User: The target is a polymerase nucleotidyl transferase domain-containing protein from Actinomycetes.

Target sequence: MTIDFDTLMPQLRALCEKYDVVELSVFGSVARGSDGPDSDVDLLYLLKPDTQIGLEFFGFQEELEDLLGRKVDVVPKKYLHWFIRDAVLAEAKDLHVAA

Starting minibinder: SLEEAFQTLLDLAAEEGNRKAAKKVALVQHVVMDEVAKREEEGDEGVDEEDRRIFARRVNRALREIKKSLGKNAEEAEAAARVIRAAL

Predicted starting complex, target first:
Amino acid sequence: MTIDFDTLMPQLRALCEKYDVVELSVFGSVARGSDGPDSDVDLLYLLKPDTQIGLEFFGFQEELEDLLGRKVDVVPKKYLHWFIRDAVLAEAKDLHVAA
Amino acid sequence: SLEEAFQTLLDLAAEEGNRKAAKKVALVQHVVMDEVAKREEEGDEGVDEEDRRIFARRVNRALREIKKSLGKNAEEAEAAARVIRAAL
Repeated sequence: MTIDFDTLMPQLRALCEKYDVVELSVFGSVARGSDGPDSDVDLLYLLKPDTQIGLEFFGFQEELEDLLGRKVDVVPKKYLHWFIRDAVLAEAKDLHVAA
Repeated sequence: SLEEAFQTLLDLAAEEGNRKAAKKVALVQHVVMDEVAKREEEGDEGVDEEDRRIFARRVNRALREIKKSLGKNAEEAEAAARVIRAAL
């Protein structure tokens, strides 16, 4: 099943604004177009400068799962480990970039 | 140290080639490092014990999922998780 991000964009933008996410990108099998119905959706995020998050940020992941109807891994660009960094950045396709 | 504990989890994920574990650790690291930094800025007097307990419970759940994902390295993953829990 292919996720229609264009149709979901208004809701994605609202969630990004709610959680101070200034960049949201998809990577992994969904970005490559090789995903199956059981594939997780891998999302890479960047927050506004100087944003401190807490327990509530697990809610961002949960709301994205509700919106997309799929399991989601949200991954901070800030803590992107070298072991996966090059692959993630090469695959990433922007969904949301704030001004 | 807390940073060393997270680095241990990431190194174990890399050793196993486990990208899923590495992704999960990154989120937990972001949440925990920001919470600890906030507590240092506000001091322990500004921290509600109930909120601290709720936070620790949610993080512990996430750490258990990471440990389960790391398979054959569960003992070393648990050791790192204990260091992280002590900071909560």

Reply: All structures and binding effects here are computed, not measured.

User: The first mutant changes the binder's L to I at position 27 and R to A at position 58. The leucine touches target Y45, F57, F58 and V74, the arginine L55 and F58. Is binding enhanced?

Reply: No, predicted binding is diminished. I27 shifts toward target V75 and P76, leaving Y45 and F58, while A58 loses L55. Poorer coverage of these hydrophobic residues may be responsible.

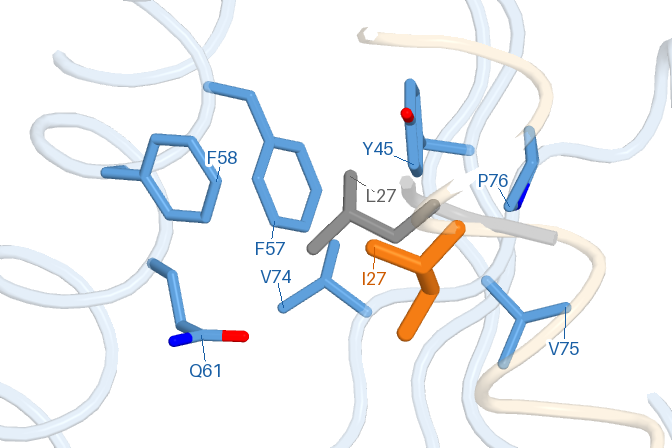
L to I at position 27 near target Y45, F57 and F58, with the old side chain gray, the new orange and the target blue. Here and below, any dashes link polar atoms that lie close in one sampled model; the text counts only contacts that most of the models share.

User: Should I prioritize R to I at position 19 with R to T at position 58? R19 rests against target F83 and I84, R58 against L55 and F58.

Reply: No, predicted binding falls. I19 keeps both partners, but T58 loses target L55, suggesting that position 58 needs reach.

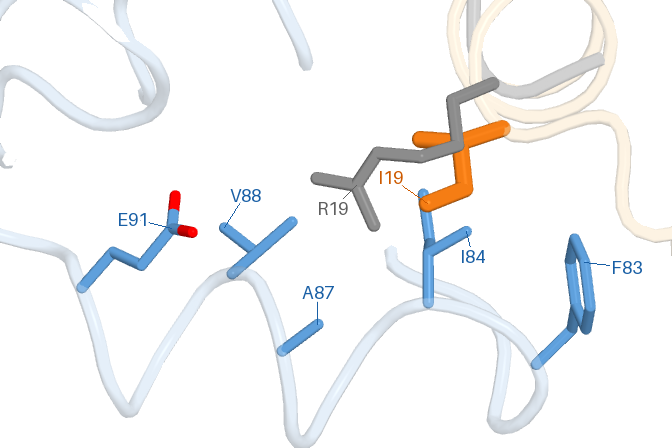
R to I at position 19, near target F83 and I84.

User: Take N to T at position 18, R to P at 19, V to A at 31 and A to F at 37. N18 grazes target F83, R19 touches F83 and I84, V31 meets G54 and F58, and A37 grazes Q52. Could these cost some grip?

Reply: Yes, the modelled grip loosens. F37 settles against target Q52, but P19 loses I84 and A31 touches only F57. Thinner packing may outweigh the gain.

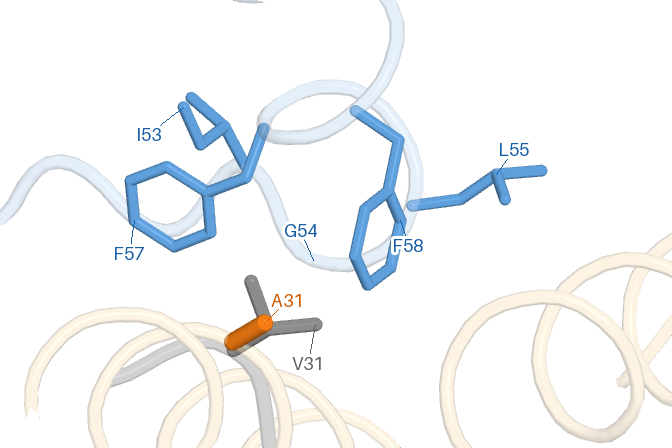
V to A at position 31, near target G54, F57 and F58.

User: Is binding enhanced by A to M at position 14, D to F at 34, E to S at 35 and A to G at 37? A14 touches target F83, and D34 meets Q52 and hydrogen-bonds to I53's backbone. The others barely reach the target.

Reply: No, predicted binding is greatly diminished. M14 adds target H81 and F34 spreads across T51 to G54, but the hydrogen bond disappears. That loss could matter, as could glycine destabilizing the helix.

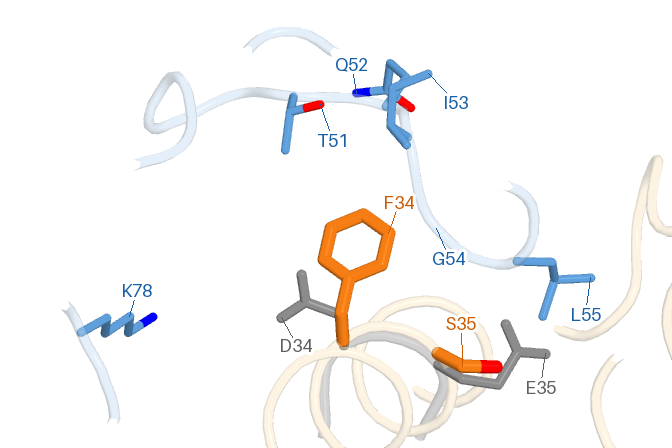
D to F at position 34 and E to S at 35, beside target T51 to L55.

User: Should I prioritize A to V at position 22 with H to L at 30? A22 touches target F83. H30 hydrogen-bonds to Y45 amid L47, I53, P76 and Y79.

Reply: No, predicted binding falls sharply. V22 trades target F83 for H81 and I84. L30 keeps most neighbors but loses L47 and cannot hydrogen-bond to Y45, a plausible cause.

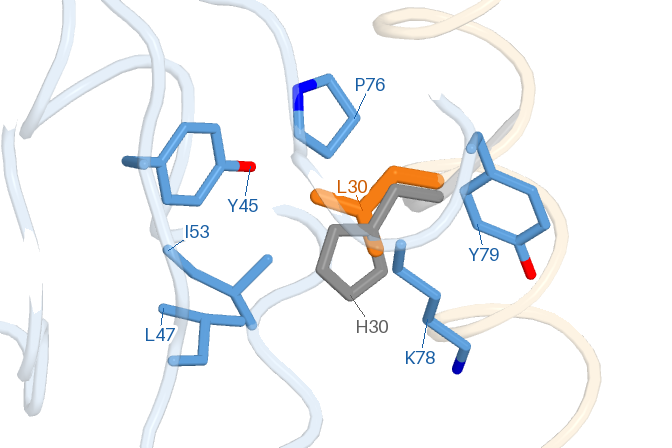
H to L at position 30, near target Y45, I53 and Y79.

User: Consider R to W at position 19, L to H at 27, V to W at 31 and R to I at 58. R19 touches target F83 and I84, while the other three all meet F58. Could the grip suffer?

Reply: Yes, the predicted grip loosens greatly, and no reliable bound arrangement emerges. Crowding or a buried polar group is conceivable, but there are no dependable contacts to judge by.

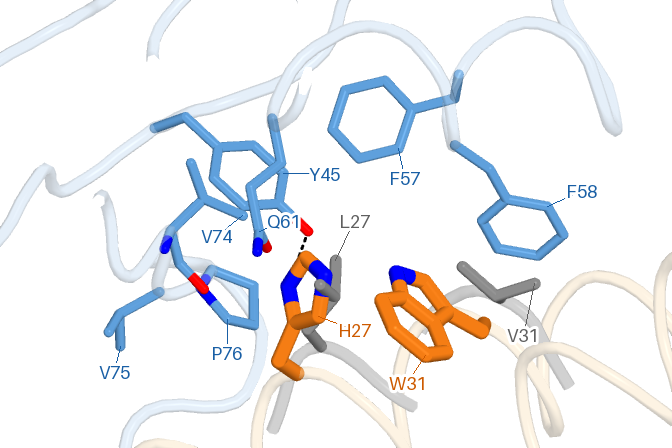
L to H at position 27 and V to W at 31, near target F57 and F58.

User: Is binding enhanced by G to A at position 17 with K to Q at 23? G17 grazes target F83. K23 touches F27 and V75 and forms salt bridges with D42 and D73.

Reply: No, predicted binding is essentially unaltered, so the starting design remains the current lead. Q23 loses both bridges, but binder K20 takes them over, probably compensating.

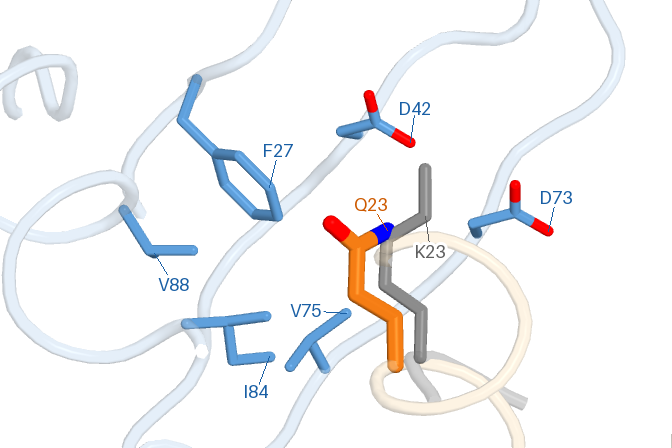
K to Q at position 23, near target D42 and D73.

User: Should I prioritize R to V at position 19, A to L at 22, A to M at 26 and R to K at 58? The old residues touch, respectively, target F83 and I84, F83 alone, P76 and Y79, and L55 and F58.

Reply: Yes, predicted binding rises, and this becomes the current lead. V19 keeps only target I84, but L22 adds H81 and I84, and M26 adds V75, L80 and H81. K58 retains its packing and pairs with E62. Fuller hydrophobic contact and the new salt bridge probably help, though their shares are unknown.

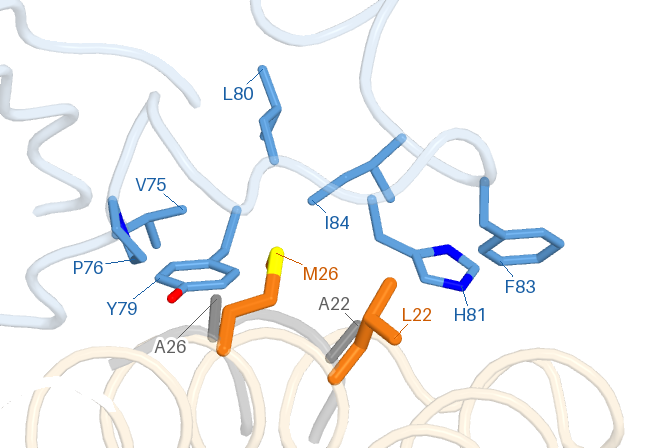
A to M at position 26 and A to L at 22, near target P76, H81 and F83.

User: Could M to V at position 26 with K to W at 58 weaken the grip? M26 spans target V75, P76 and Y79 to H81. K58 touches L55 and F58 and pairs with E62.

Reply: Yes, the modelled grip is much looser. V26 reaches only target P76 and Y79, while W58 gains F57 but loses L55 and the salt bridge. Lost reach and lost charge may both count.

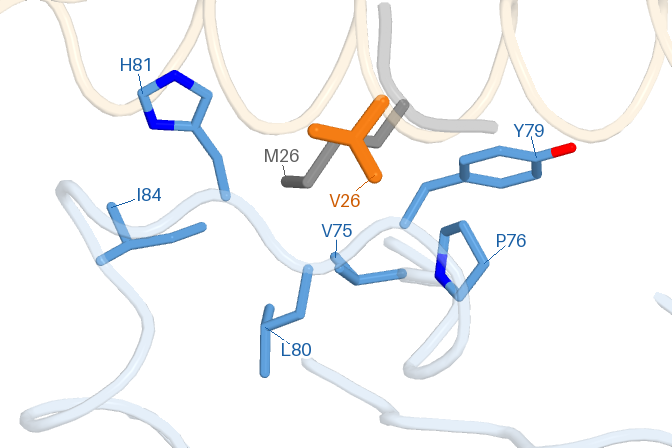
M to V at position 26, near target P76 and Y79.

User: Is binding enhanced by M to I at position 26 with E to D at 35? M26 covers that same patch, and E35 grazes target I53 to L55.

Reply: No, predicted binding is diminished. D35 remains peripheral, while I26 misses target V75 and L80. Long, flexible methionine seems to fit better than shorter, branched side chains.

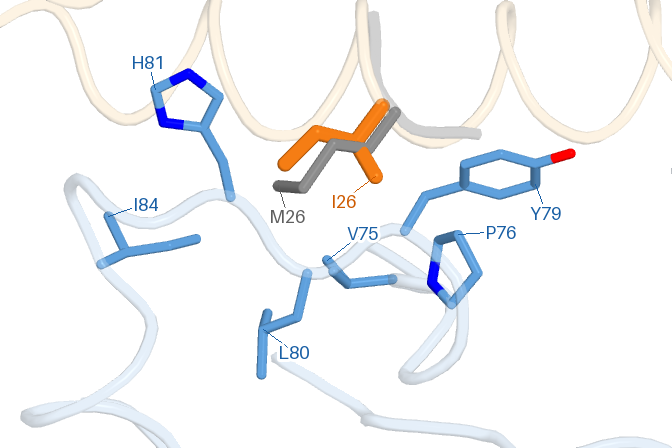
M to I at position 26, near target V75, L80 and H81.

User: Should I prioritize V to I at position 31 with D to E at 34? V31 touches target I53, G54 and F58. D34 meets Q52, bonds to I53's backbone and now pairs with K78.

Reply: There is no particular reason to, as predicted binding is about unchanged, and the current lead stays. I31 trades target I53 for F57. E34 loses the hydrogen bond but keeps the salt bridge, so that bond appears dispensable here.

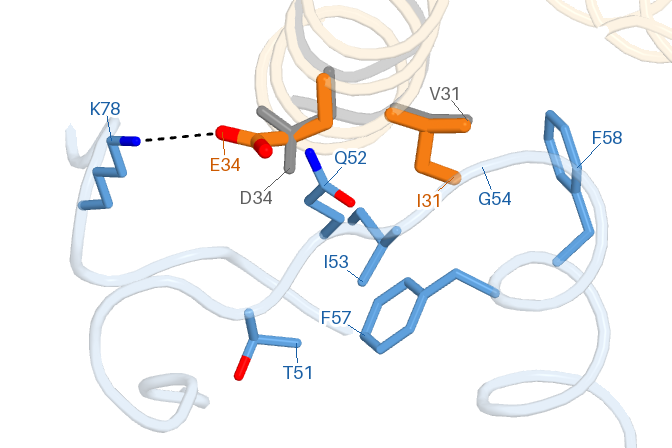
D to E at position 34 and V to I at 31, near target I53, F58 and K78.

User: Take A to F at position 14, L to I at 22, D to N at 34 and K to L at 38. A14 touches target F83, L22 meets H81, F83 and I84, D34 engages Q52, I53 and K78, and K38 touches Q52. Could these cost some grip?

Reply: Yes, the predicted grip loosens greatly. F14 adds target W82 and L38 keeps Q52, but I22 loses I84 and N34 only grazes I53. Losing both polar links at position 34 may contribute.

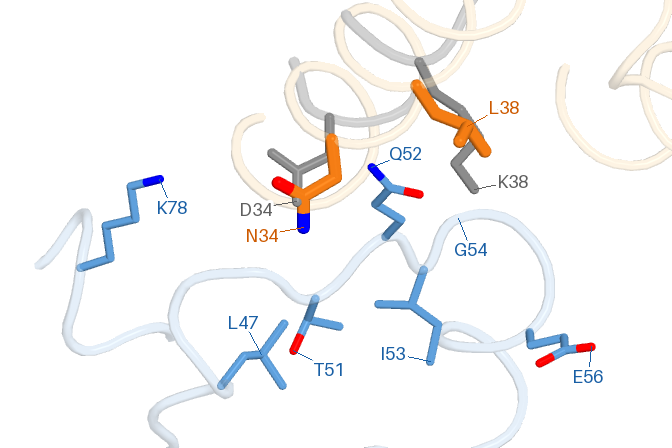
D to N at position 34 and K to L at 38, near target Q52, I53 and K78.

User: Is binding enhanced by L to H at position 10 with K to L at 23? L10 rests on target H81, and K23 bridges to D42 and D73.

Reply: No, predicted binding is greatly diminished. H10 hardly reaches target H81, and L23 touches F27 and V75 without salt bridges. Unlike with glutamine, no other lysine steps in, which may help explain the difference.

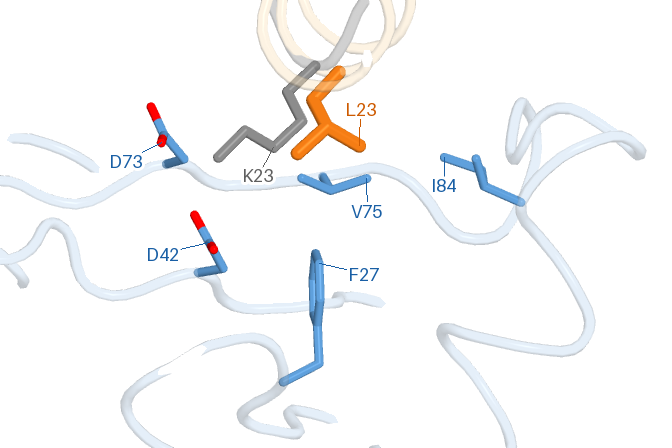
K to L at position 23, near target F27, D42 and D73.

User: Should I prioritize L to F at position 27 with G to P at 71? L27 now touches target Y45, F57 and V74, and G71 makes no lasting contact.

Reply: Yes, predicted binding rises, making this the current lead. Binder F27 adds target F58, and binder E35 gains a backbone hydrogen bond to I53. The ring probably fills this aromatic pocket better, although P71, still off the interface, could act indirectly.

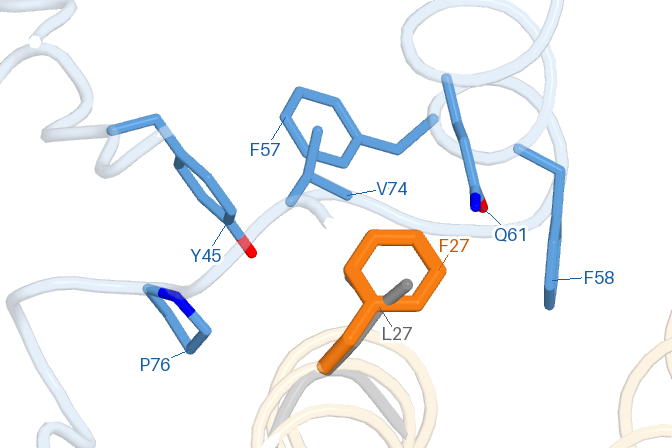
L to F at position 27, near target Y45, F57 and F58.

User: Consider F to I at position 27, H to V at 30, V to F at 31 and D to T at 34. Binder F27 and V31 both touch target F57 and F58, while H30 and D34 hydrogen-bond to Y45 and I53. Could the grip suffer?

Reply: Yes, the modelled grip is far looser. Binder F31 covers both target phenylalanines, but I27 leaves the aromatic residues and both hydrogen bonds vanish. These losses probably add up.

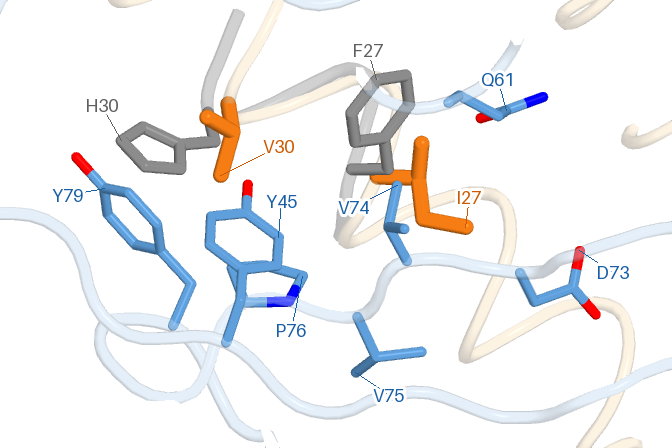
H to V at position 30 and F to I at 27, near target Y45, V74 and P76.

User: Is binding enhanced by F to L at position 55 with N to H at 73? Binder F55 touches target G54, L55 and F58, and binder N73 has no lasting contact.

Reply: No, predicted binding is diminished. H73 stays off the interface, and the new leucine touches only target L55, so the ring's broader coverage is probably missed.

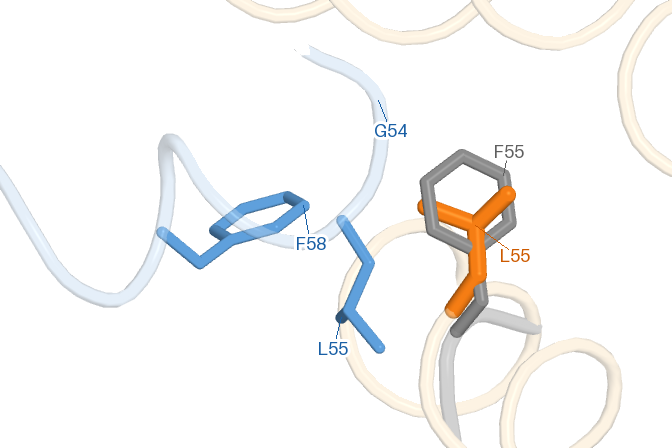
F to L at position 55, near target G54, L55 and F58.

User: Which design is best overall, and what does this target want?

Reply: The current lead is best, with a confidently modelled interface and stronger predicted binding than the start. It carries V19, L22, M26, F27, K58 and P71.

Final sequence: SLEEAFQTLLDLAAEEGNVKALKKVMFVQHVVMDEVAKREEEGDEGVDEEDRRIFARKVNRALREIKKSLPKNAEEAEAAARVIRAAL

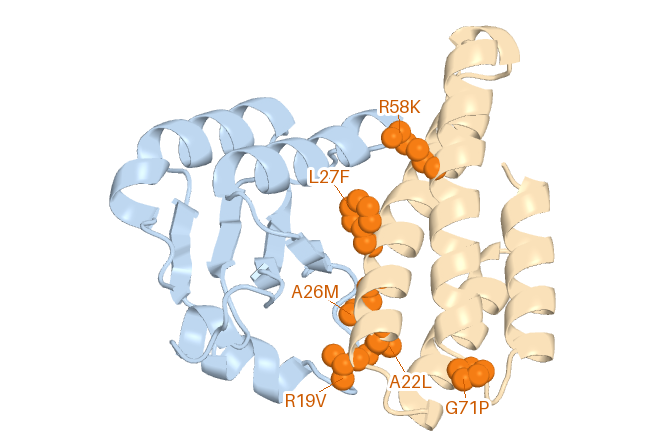
The final complex, with the target pale blue, the binder pale orange and the changed side chains as orange spheres.

Substitutions always come in groups here, so individual preferences are inferred. The predictions favor hydrophobic packing along the binder's second helix: leucine at 22 against target H81, F83 and I84, methionine at 26 reaching V75 and L80, phenylalanine at 27 among Y45, F57 and F58, and valine or isoleucine at 31. Leucine at 10 and phenylalanine at 55 extend that surface.

They also favor polar partners: histidine at 30 for target Y45, an acid at 34 near I53 and K78, a lysine such as K23 facing D42 and D73, and lysine at 58 spanning L55, F58 and E62. They disfavor valine or isoleucine at 26, isoleucine at 27, short side chains at 58, and trading these polar partners for hydrophobic ones.